# Nanobody substitutions at a site on tropomodulin

The target was tropomodulin from Didymodactylos carnosus, possibly a single domain of it.

Target sequence: MVDNAFEKAIAKFANELKEHKTLTELDLVSNQISAREGEALAEALTVNNTLTQLHLGNNEIFDRGCEALAEALKVNNTLTKLYLAENRITETRGEALAEALKVNTTRTQPDICKTY

The site comprised a helix bearing Phe6, Ala9, Ile10, Phe13 and Glu16, a strand around Leu26 and Asp27, and adjoining loops. The binder was a 125-residue nanobody.

Starting sequence: DVQLVESGGGLVNPGGSLRLSCAASGRSFSLFIMGWFRQAPGKEREFVVAIYGDVTTNDAVSLEGRFTISRDNAKNTVYLQINSLRPEDTAVYYCASLFSFNTDRARNPEDYDYWGQGTLVTVSS

Predicted starting complex, target first:
Amino acid sequence: MVDNAFEKAIAKFANELKEHKTLTELDLVSNQISAREGEALAEALTVNNTLTQLHLGNNEIFDRGCEALAEALKVNNTLTKLYLAENRITETRGEALAEALKVNTTRTQPDICKTY
Amino acid sequence: DVQLVESGGGLVNPGGSLRLSCAASGRSFSLFIMGWFRQAPGKEREFVVAIYGDVTTNDAVSLEGRFTISRDNAKNTVYLQINSLRPEDTAVYYCASLFSFNTDRARNPEDYDYWGQGTLVTVSS
Repeated sequence: MVDNAFEKAIAKFANELKEHKTLTELDLVSNQISAREGEALAEALTVNNTLTQLHLGNNEIFDRGCEALAEALKVNNTLTKLYLAENRITETRGEALAEALKVNTTRTQPDICKTY
Repeated sequence: DVQLVESGGGLVNPGGSLRLSCAASGRSFSLFIMGWFRQAPGKEREFVVAIYGDVTTNDAVSLEGRFTISRDNAKNTVYLQINSLRPEDTAVYYCASLFSFNTDRARNPEDYDYWGQGTLVTVSS
């Protein structure tokens, strides 16, 4: 059964994150975050410019969510740490994300996707 | 899914104290706004107090200092300490969570995403 209430809550949360001015670290470890919810967070990252660390370990992001996050990181220059361990991301998609991180000169945490 | 279960309610004499607990399960709540509400017989549910964000950014709102909220993230539990109880504090007390950064929403019960079943506090008259 799909939990539509949480999807709505995370979508609202992601929309608010776009405009948040002070939050620098967001910890969503072990929240059963889906690929669709990951896409909502990725969209927020294209606009938010204050978050520097995002912890998404042990969720259900999958390759689809990872691709959305990688695309967001092409334009987001403030996120320096992205933790995606245990999200069922294939090696190929993890490598794509790591490559996206290399083009952002503000990154200081190189091993964000090591545990696909 | 977030599940919220309140406990600690009961019958108490005026001037007494109670500590209510709200155990959260399912998903992490360290970044949720957690609120306490109460509903007296025949009344609308009213805001009591909330705790915001992680422990480093929390703002608490309490009535006359008699209601104190606290959070234990290791146990995924929020507490409501109620002191100097009065007969008008008699109500069902509800714990709720709101997945939002907007603290203005914390006072509106209609904005909350998840609710507990409630625990009854009865203060002798």

All structures and effects on binding were model predictions, not measurements. Numbering is sequential along each chain, and residues belong to the binder unless assigned to the target.

## The CDR1 and CDR3 contacts

Mutant 1 had histidine in place of Arg27, phenylalanine in place of Leu31, asparagine in place of Ser100 and glutamine in place of Arg105. Arg27 and Leu31 had rested on target Phe6 and Leu26, respectively, while Ser100 and Arg105 bonded to target Glu16. Predicted recognition was far poorer than in the starting design. No reliable pose emerged, leaving the cause unresolved.

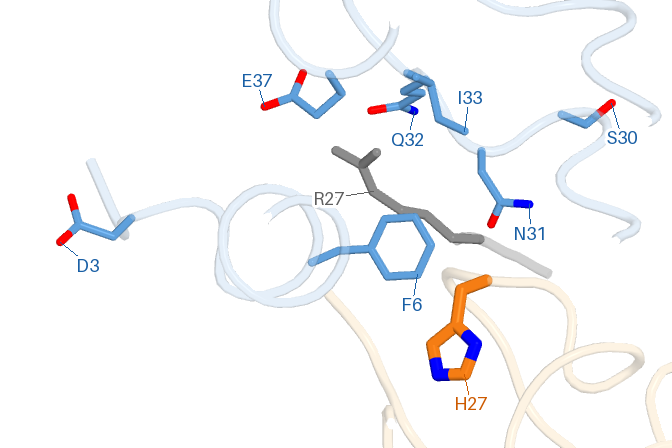
Histidine in place of Arg27 near target Phe6, Asn31 and Gln32, with the old side chain gray, the new orange and target residues blue. In every panel, a dashed line is a polar contact in that particular model; the discussion ignores those that don't recur across predictions.

Mutant 2 had asparagine in place of Ser28, phenylalanine in place of Leu31, tryptophan in place of Phe32 and leucine in place of Phe101. The old residues had met target Asn31, Leu26, Phe6 (faintly) and the Phe13–Leu23 patch, respectively. Predicted affinity rose, making this the best design so far. Asn28 added a backbone hydrogen bond with target Ser30, Phe31 lay against target Asp27, and Leu101 kept its predecessor's contacts. Trp32 covered target Phe6 and hydrogen-bonded to target Asn31, which phenylalanine's ring cannot do. Fuller CDR1 contact probably helped, although no substitution was isolated.

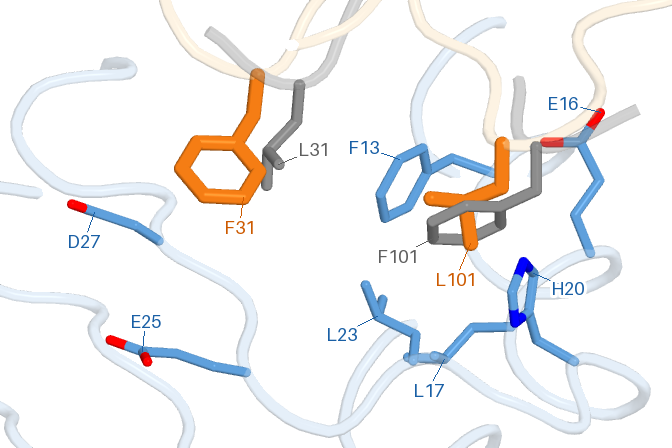
Leucine in place of Phe101 and phenylalanine in place of Leu31, with target Phe13, Leu17, Leu23 and Asp27.

Mutant 3 had lysine in place of Ser100, tyrosine in place of Arg105, and tryptophan in place of both Asp113 and Tyr114. The first pair had bound target Glu16, Asp113 had formed a salt bridge with target Lys12, and Tyr114 had grazed target Ala5 and Phe6. Swapped into the best design so far, these substitutions severely impaired modelled binding. The complex could not be placed reliably, perhaps because bulky residues had displaced polar contacts.

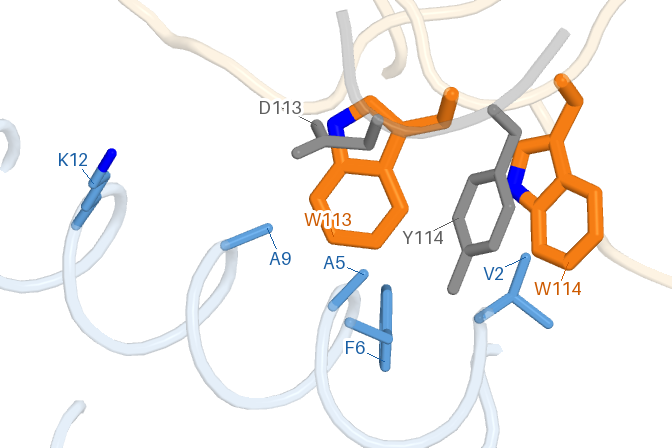
Tryptophan in place of Asp113 and Tyr114, near target Ala5, Phe6, Ala9 and Lys12.

## The helix face and its borders

Mutant 4 had aspartate in place of Arg27, glycine in place of Trp32, and leucine in place of both Phe99 and Tyr114. All had touched target Phe6, Tyr114 only lightly. Computed recognition was much poorer, with no dependable pose. Stripping so much cover from one aromatic ring may have been responsible.

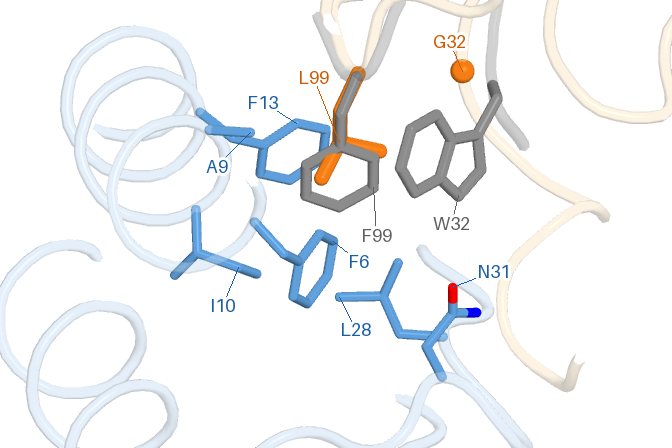
Leucine in place of Phe99 and glycine in place of Trp32, laid onto the earlier design's pose, near target Phe6, Phe13 and Asn31.

Mutant 5 had only leucine in place of Phe99, which had contacted target Phe6, Ala9, Ile10, Phe13 and Leu28. Predicted affinity rose sharply, and this became the best design so far. Leu99 retained target Ala9, Ile10 and Phe13, while Arg27, Phe31 and Asp113 gained packing. The smaller hydrophobic side chain probably let its neighbors settle closer, a benefit presumably masked in mutant 4.

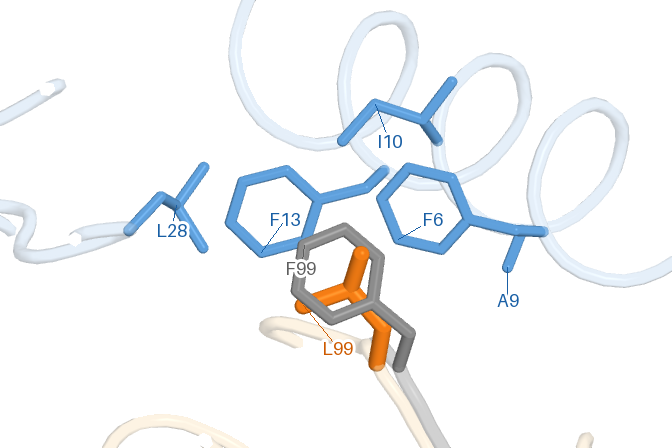
Leucine in place of Phe99, with target Phe6, Ala9, Ile10, Phe13 and Leu28.

Mutant 6 had proline in place of Asn28, threonine in place of Phe31, phenylalanine in place of Trp32 and leucine in place of Arg105. The old residues had engaged target Ser30 and Asn31, Leu23 to Asp27, Phe6 and Asn31, and Glu16, respectively. The substitutions greatly weakened modelled binding. Thr31 hydrogen-bonded to the backbone of target Asp27, but the other new residues made only glancing contact. Proline lacks a backbone NH and leucine a charge, so lost polar bonds plausibly contributed.

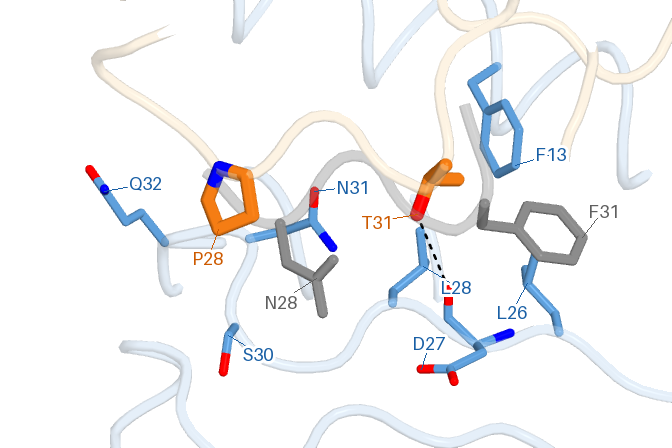
Threonine in place of Phe31 and proline in place of Asn28, near target Asp27, Ser30 and Asn31.

Mutant 7 had glutamate in place of Gly26 and tyrosine in place of Phe31, Ser100 and Asp111. These had, in order, bonded to target Gln32, covered the target strand, bonded to target Glu16 and brushed target Lys12. Predicted recognition was far poorer than in the best design so far. Crowding was possible, but no trustworthy pose was available to show it.

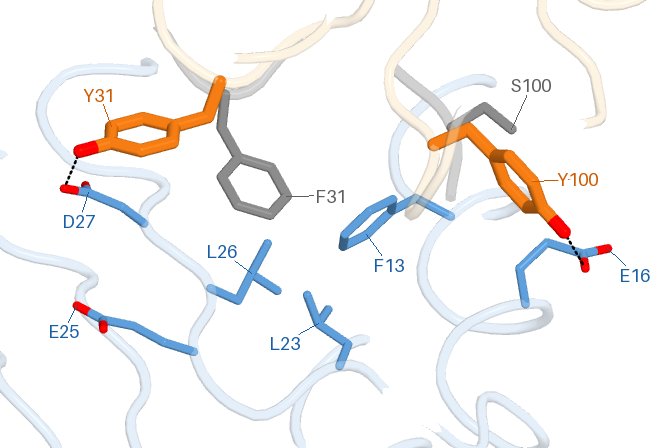
Tyrosine in place of Phe31 and Ser100, near target Glu16, Leu26 and Asp27.

## The helix start and the strand

Mutant 8 had lysine in place of Tyr114, which by then lay against target Asp3, Ala5 and Phe6 and hydrogen-bonded to target Asp3 and the Phe6 backbone. Computed affinity fell steeply. Lys114 found no stable partner despite the nearby acid, and Leu99 lost target Ala9. A flexible cation apparently could not replace the ring and its hydroxyl.

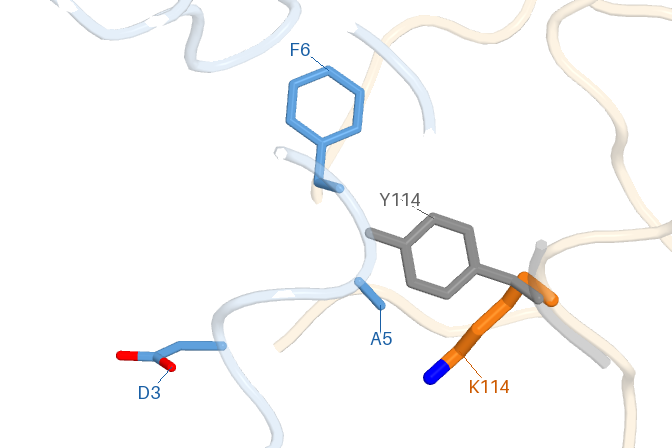
Lysine in place of Tyr114, near target Asp3, Ala5 and Phe6.

Mutant 9 had tyrosine in place of Phe31, isoleucine in place of both Trp32 and Leu98, and asparagine in place of Ser100. The old residues had met the target's strand, Phe6 and Asn31, Lys12 (marginally) and Glu16, respectively. The substitutions badly impaired predicted binding. The pose was too uncertain to explain why.

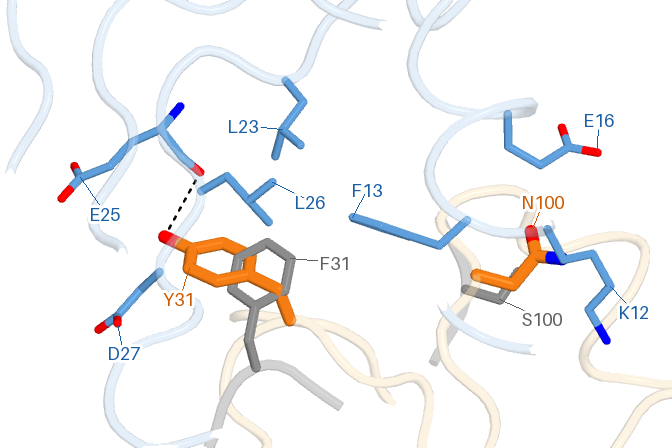
Tyrosine in place of Phe31 and asparagine in place of Ser100, near target Glu16, Leu26 and Asp27.

Mutant 10 had histidine in place of Arg27, tryptophan in place of Phe31, glycine in place of Leu99 and lysine in place of Arg105. The arginines had formed salt bridges with target Asp3 and Glu16, while Phe31 covered the target's strand and Leu99 its helix. Modelled recognition was much poorer, without a credible pose. Glycine may have left the hydrophobic helix face unfilled.

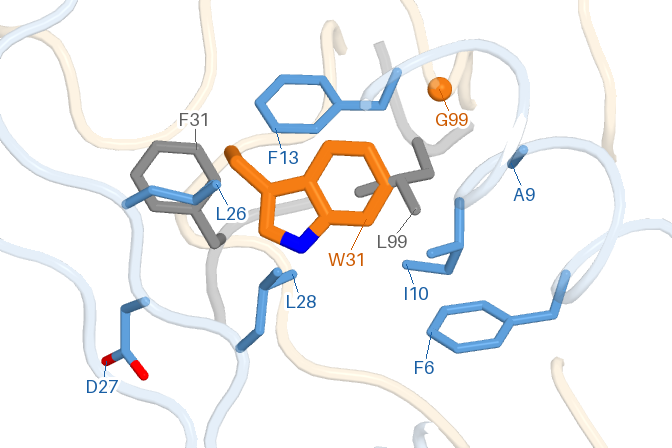
Tryptophan in place of Phe31 and glycine in place of Leu99, near target Ile10, Phe13 and Leu26.

Mutant 11 had tyrosine in place of Arg27, phenylalanine in place of both Leu98 and Tyr114, and glycine in place of Ser100. Arg27 and Tyr114 had bonded to target Asp3, Ser100 had bonded to target Glu16, and Leu98 had skimmed target Lys12. Predicted affinity fell markedly. Tyr27 and Phe114 still touched target Phe6, but those bonds vanished, Phe98 made no lasting contact, and Leu99 lost target Ala9 and Ile10. Aromatic packing seemed insufficient without the polar groups.

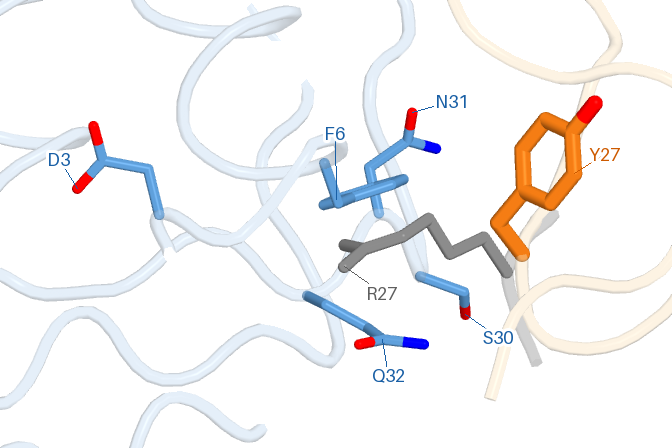
Tyrosine in place of Arg27, near target Asp3, Phe6 and Asn31.

## Loop positions in and around the interface

Mutant 12 had leucine in place of Phe29, proline in place of both Gly53 and Thr103, and arginine in place of Asn102. Only Asn102 had reached the target, brushing its Glu16. The substitutions boosted predicted binding, giving a new best design so far. Arg102 packed against target Glu16, and Leu99 gained target Phe6. The other new residues made no steady contact. The prolines may have stiffened their loops, but individual contributions were unresolved.

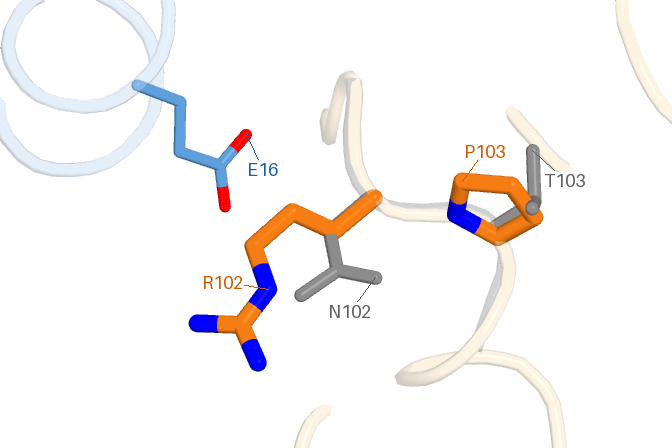
Arginine in place of Asn102 and proline in place of Thr103, near target Glu16.

Mutant 13 had lysine in place of Phe31, which had rested on target Leu26 and Asp27. Computed recognition was far poorer. Lys31 formed a salt bridge with target Asp27 but left target Leu26, and Asn28 lost target Ser30. An exposed ion pair probably could not repay the lost hydrophobic packing.

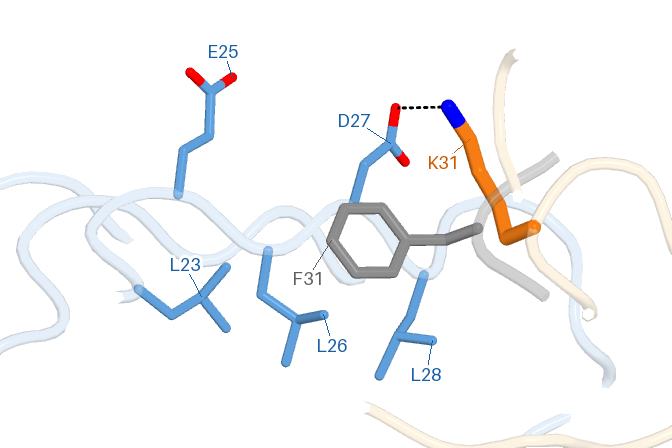
Lysine in place of Phe31, with target Leu26 and Asp27.

Mutant 14 had glycine in place of Phe31, alanine in place of Pro53, phenylalanine in place of Leu99 and proline in place of Arg107. Of these, only Phe31 and Leu99 had held the target, at its strand and helix. Predicted affinity dropped heavily. Gly31 lost the strand, while Phe99 kept the helix contacts and added target Leu28. Both may have hurt, judging from mutants 5 and 13.

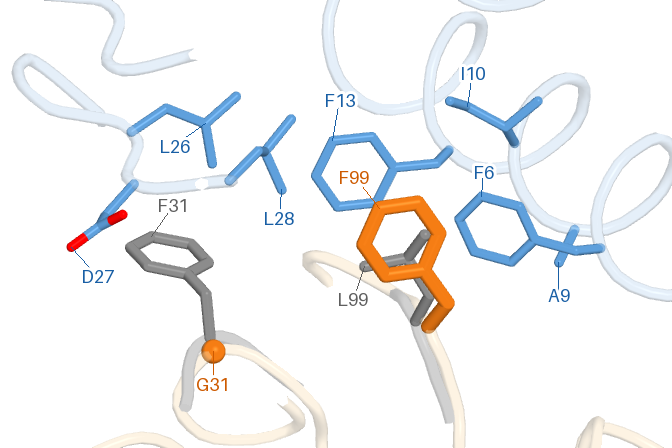
Phenylalanine in place of Leu99 and glycine in place of Phe31, near target Phe13, Leu26 and Leu28.

Mutant 15 had serine in place of Asp113, which had touched target Ala9 and paired with target Lys12. The substitution left modelled binding essentially unaltered and was not retained. Ser113 only grazed target Ala5 and Ala9, suggesting that the lost salt bridge contributed little.

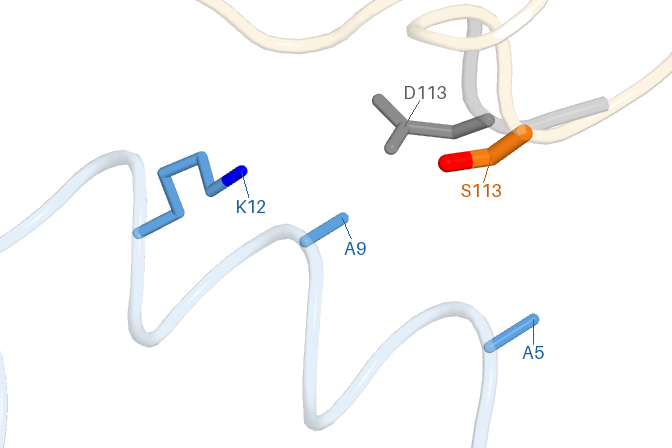
Serine in place of Asp113, near target Ala5, Ala9 and Lys12.

## The interface as a whole

The overall best was mutant 12, which included the substitutions of mutants 2 and 5. It had a confidently modelled interface and was predicted to bind far better than the starting design.

Final sequence: DVQLVESGGGLVNPGGSLRLSCAASGRNLSFWIMGWFRQAPGKEREFVVAIYPDVTTNDAVSLEGRFTISRDNAKNTVYLQINSLRPEDTAVYYCASLLSLRPDRARNPEDYDYWGQGTLVTVSS

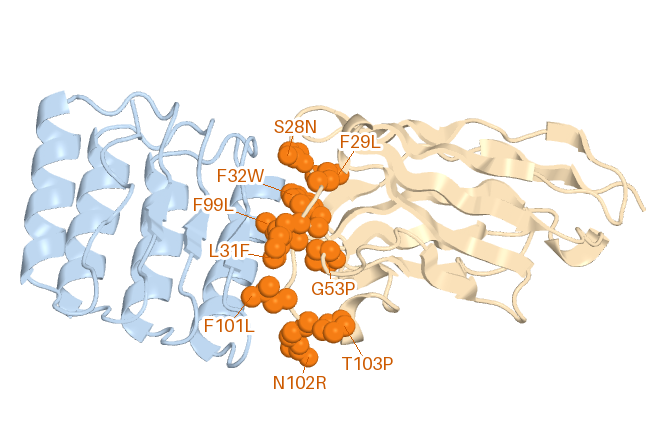
The whole final complex, with the target pale blue, the binder pale orange and side chains differing from the start as orange spheres.

The predictions favored hydrophobic cover of the target's helix and strand, bordered by polar bonds. Single substitutions supported leucine over phenylalanine at binder position 99, and aromatic residues over lysine at 31 (phenylalanine) and 114 (tyrosine). Binder position 113 tolerated serine.

Evidence from combined substitutions was less direct. It favored Arg27 and Trp32 around target Phe6 and Asn31, Asn28 along target Ser30, and Leu101 on the target's Phe13–Leu23 patch. Ser100, Arg102 and Arg105 surrounded target Glu16, and every mutant altering Ser100 or Arg105 fared much worse, though always alongside other changes. The predictions argued against glycine at the hydrophobic contacts, extra bulk at binder position 99, and trading packed rings for charges aimed at nearby target acids.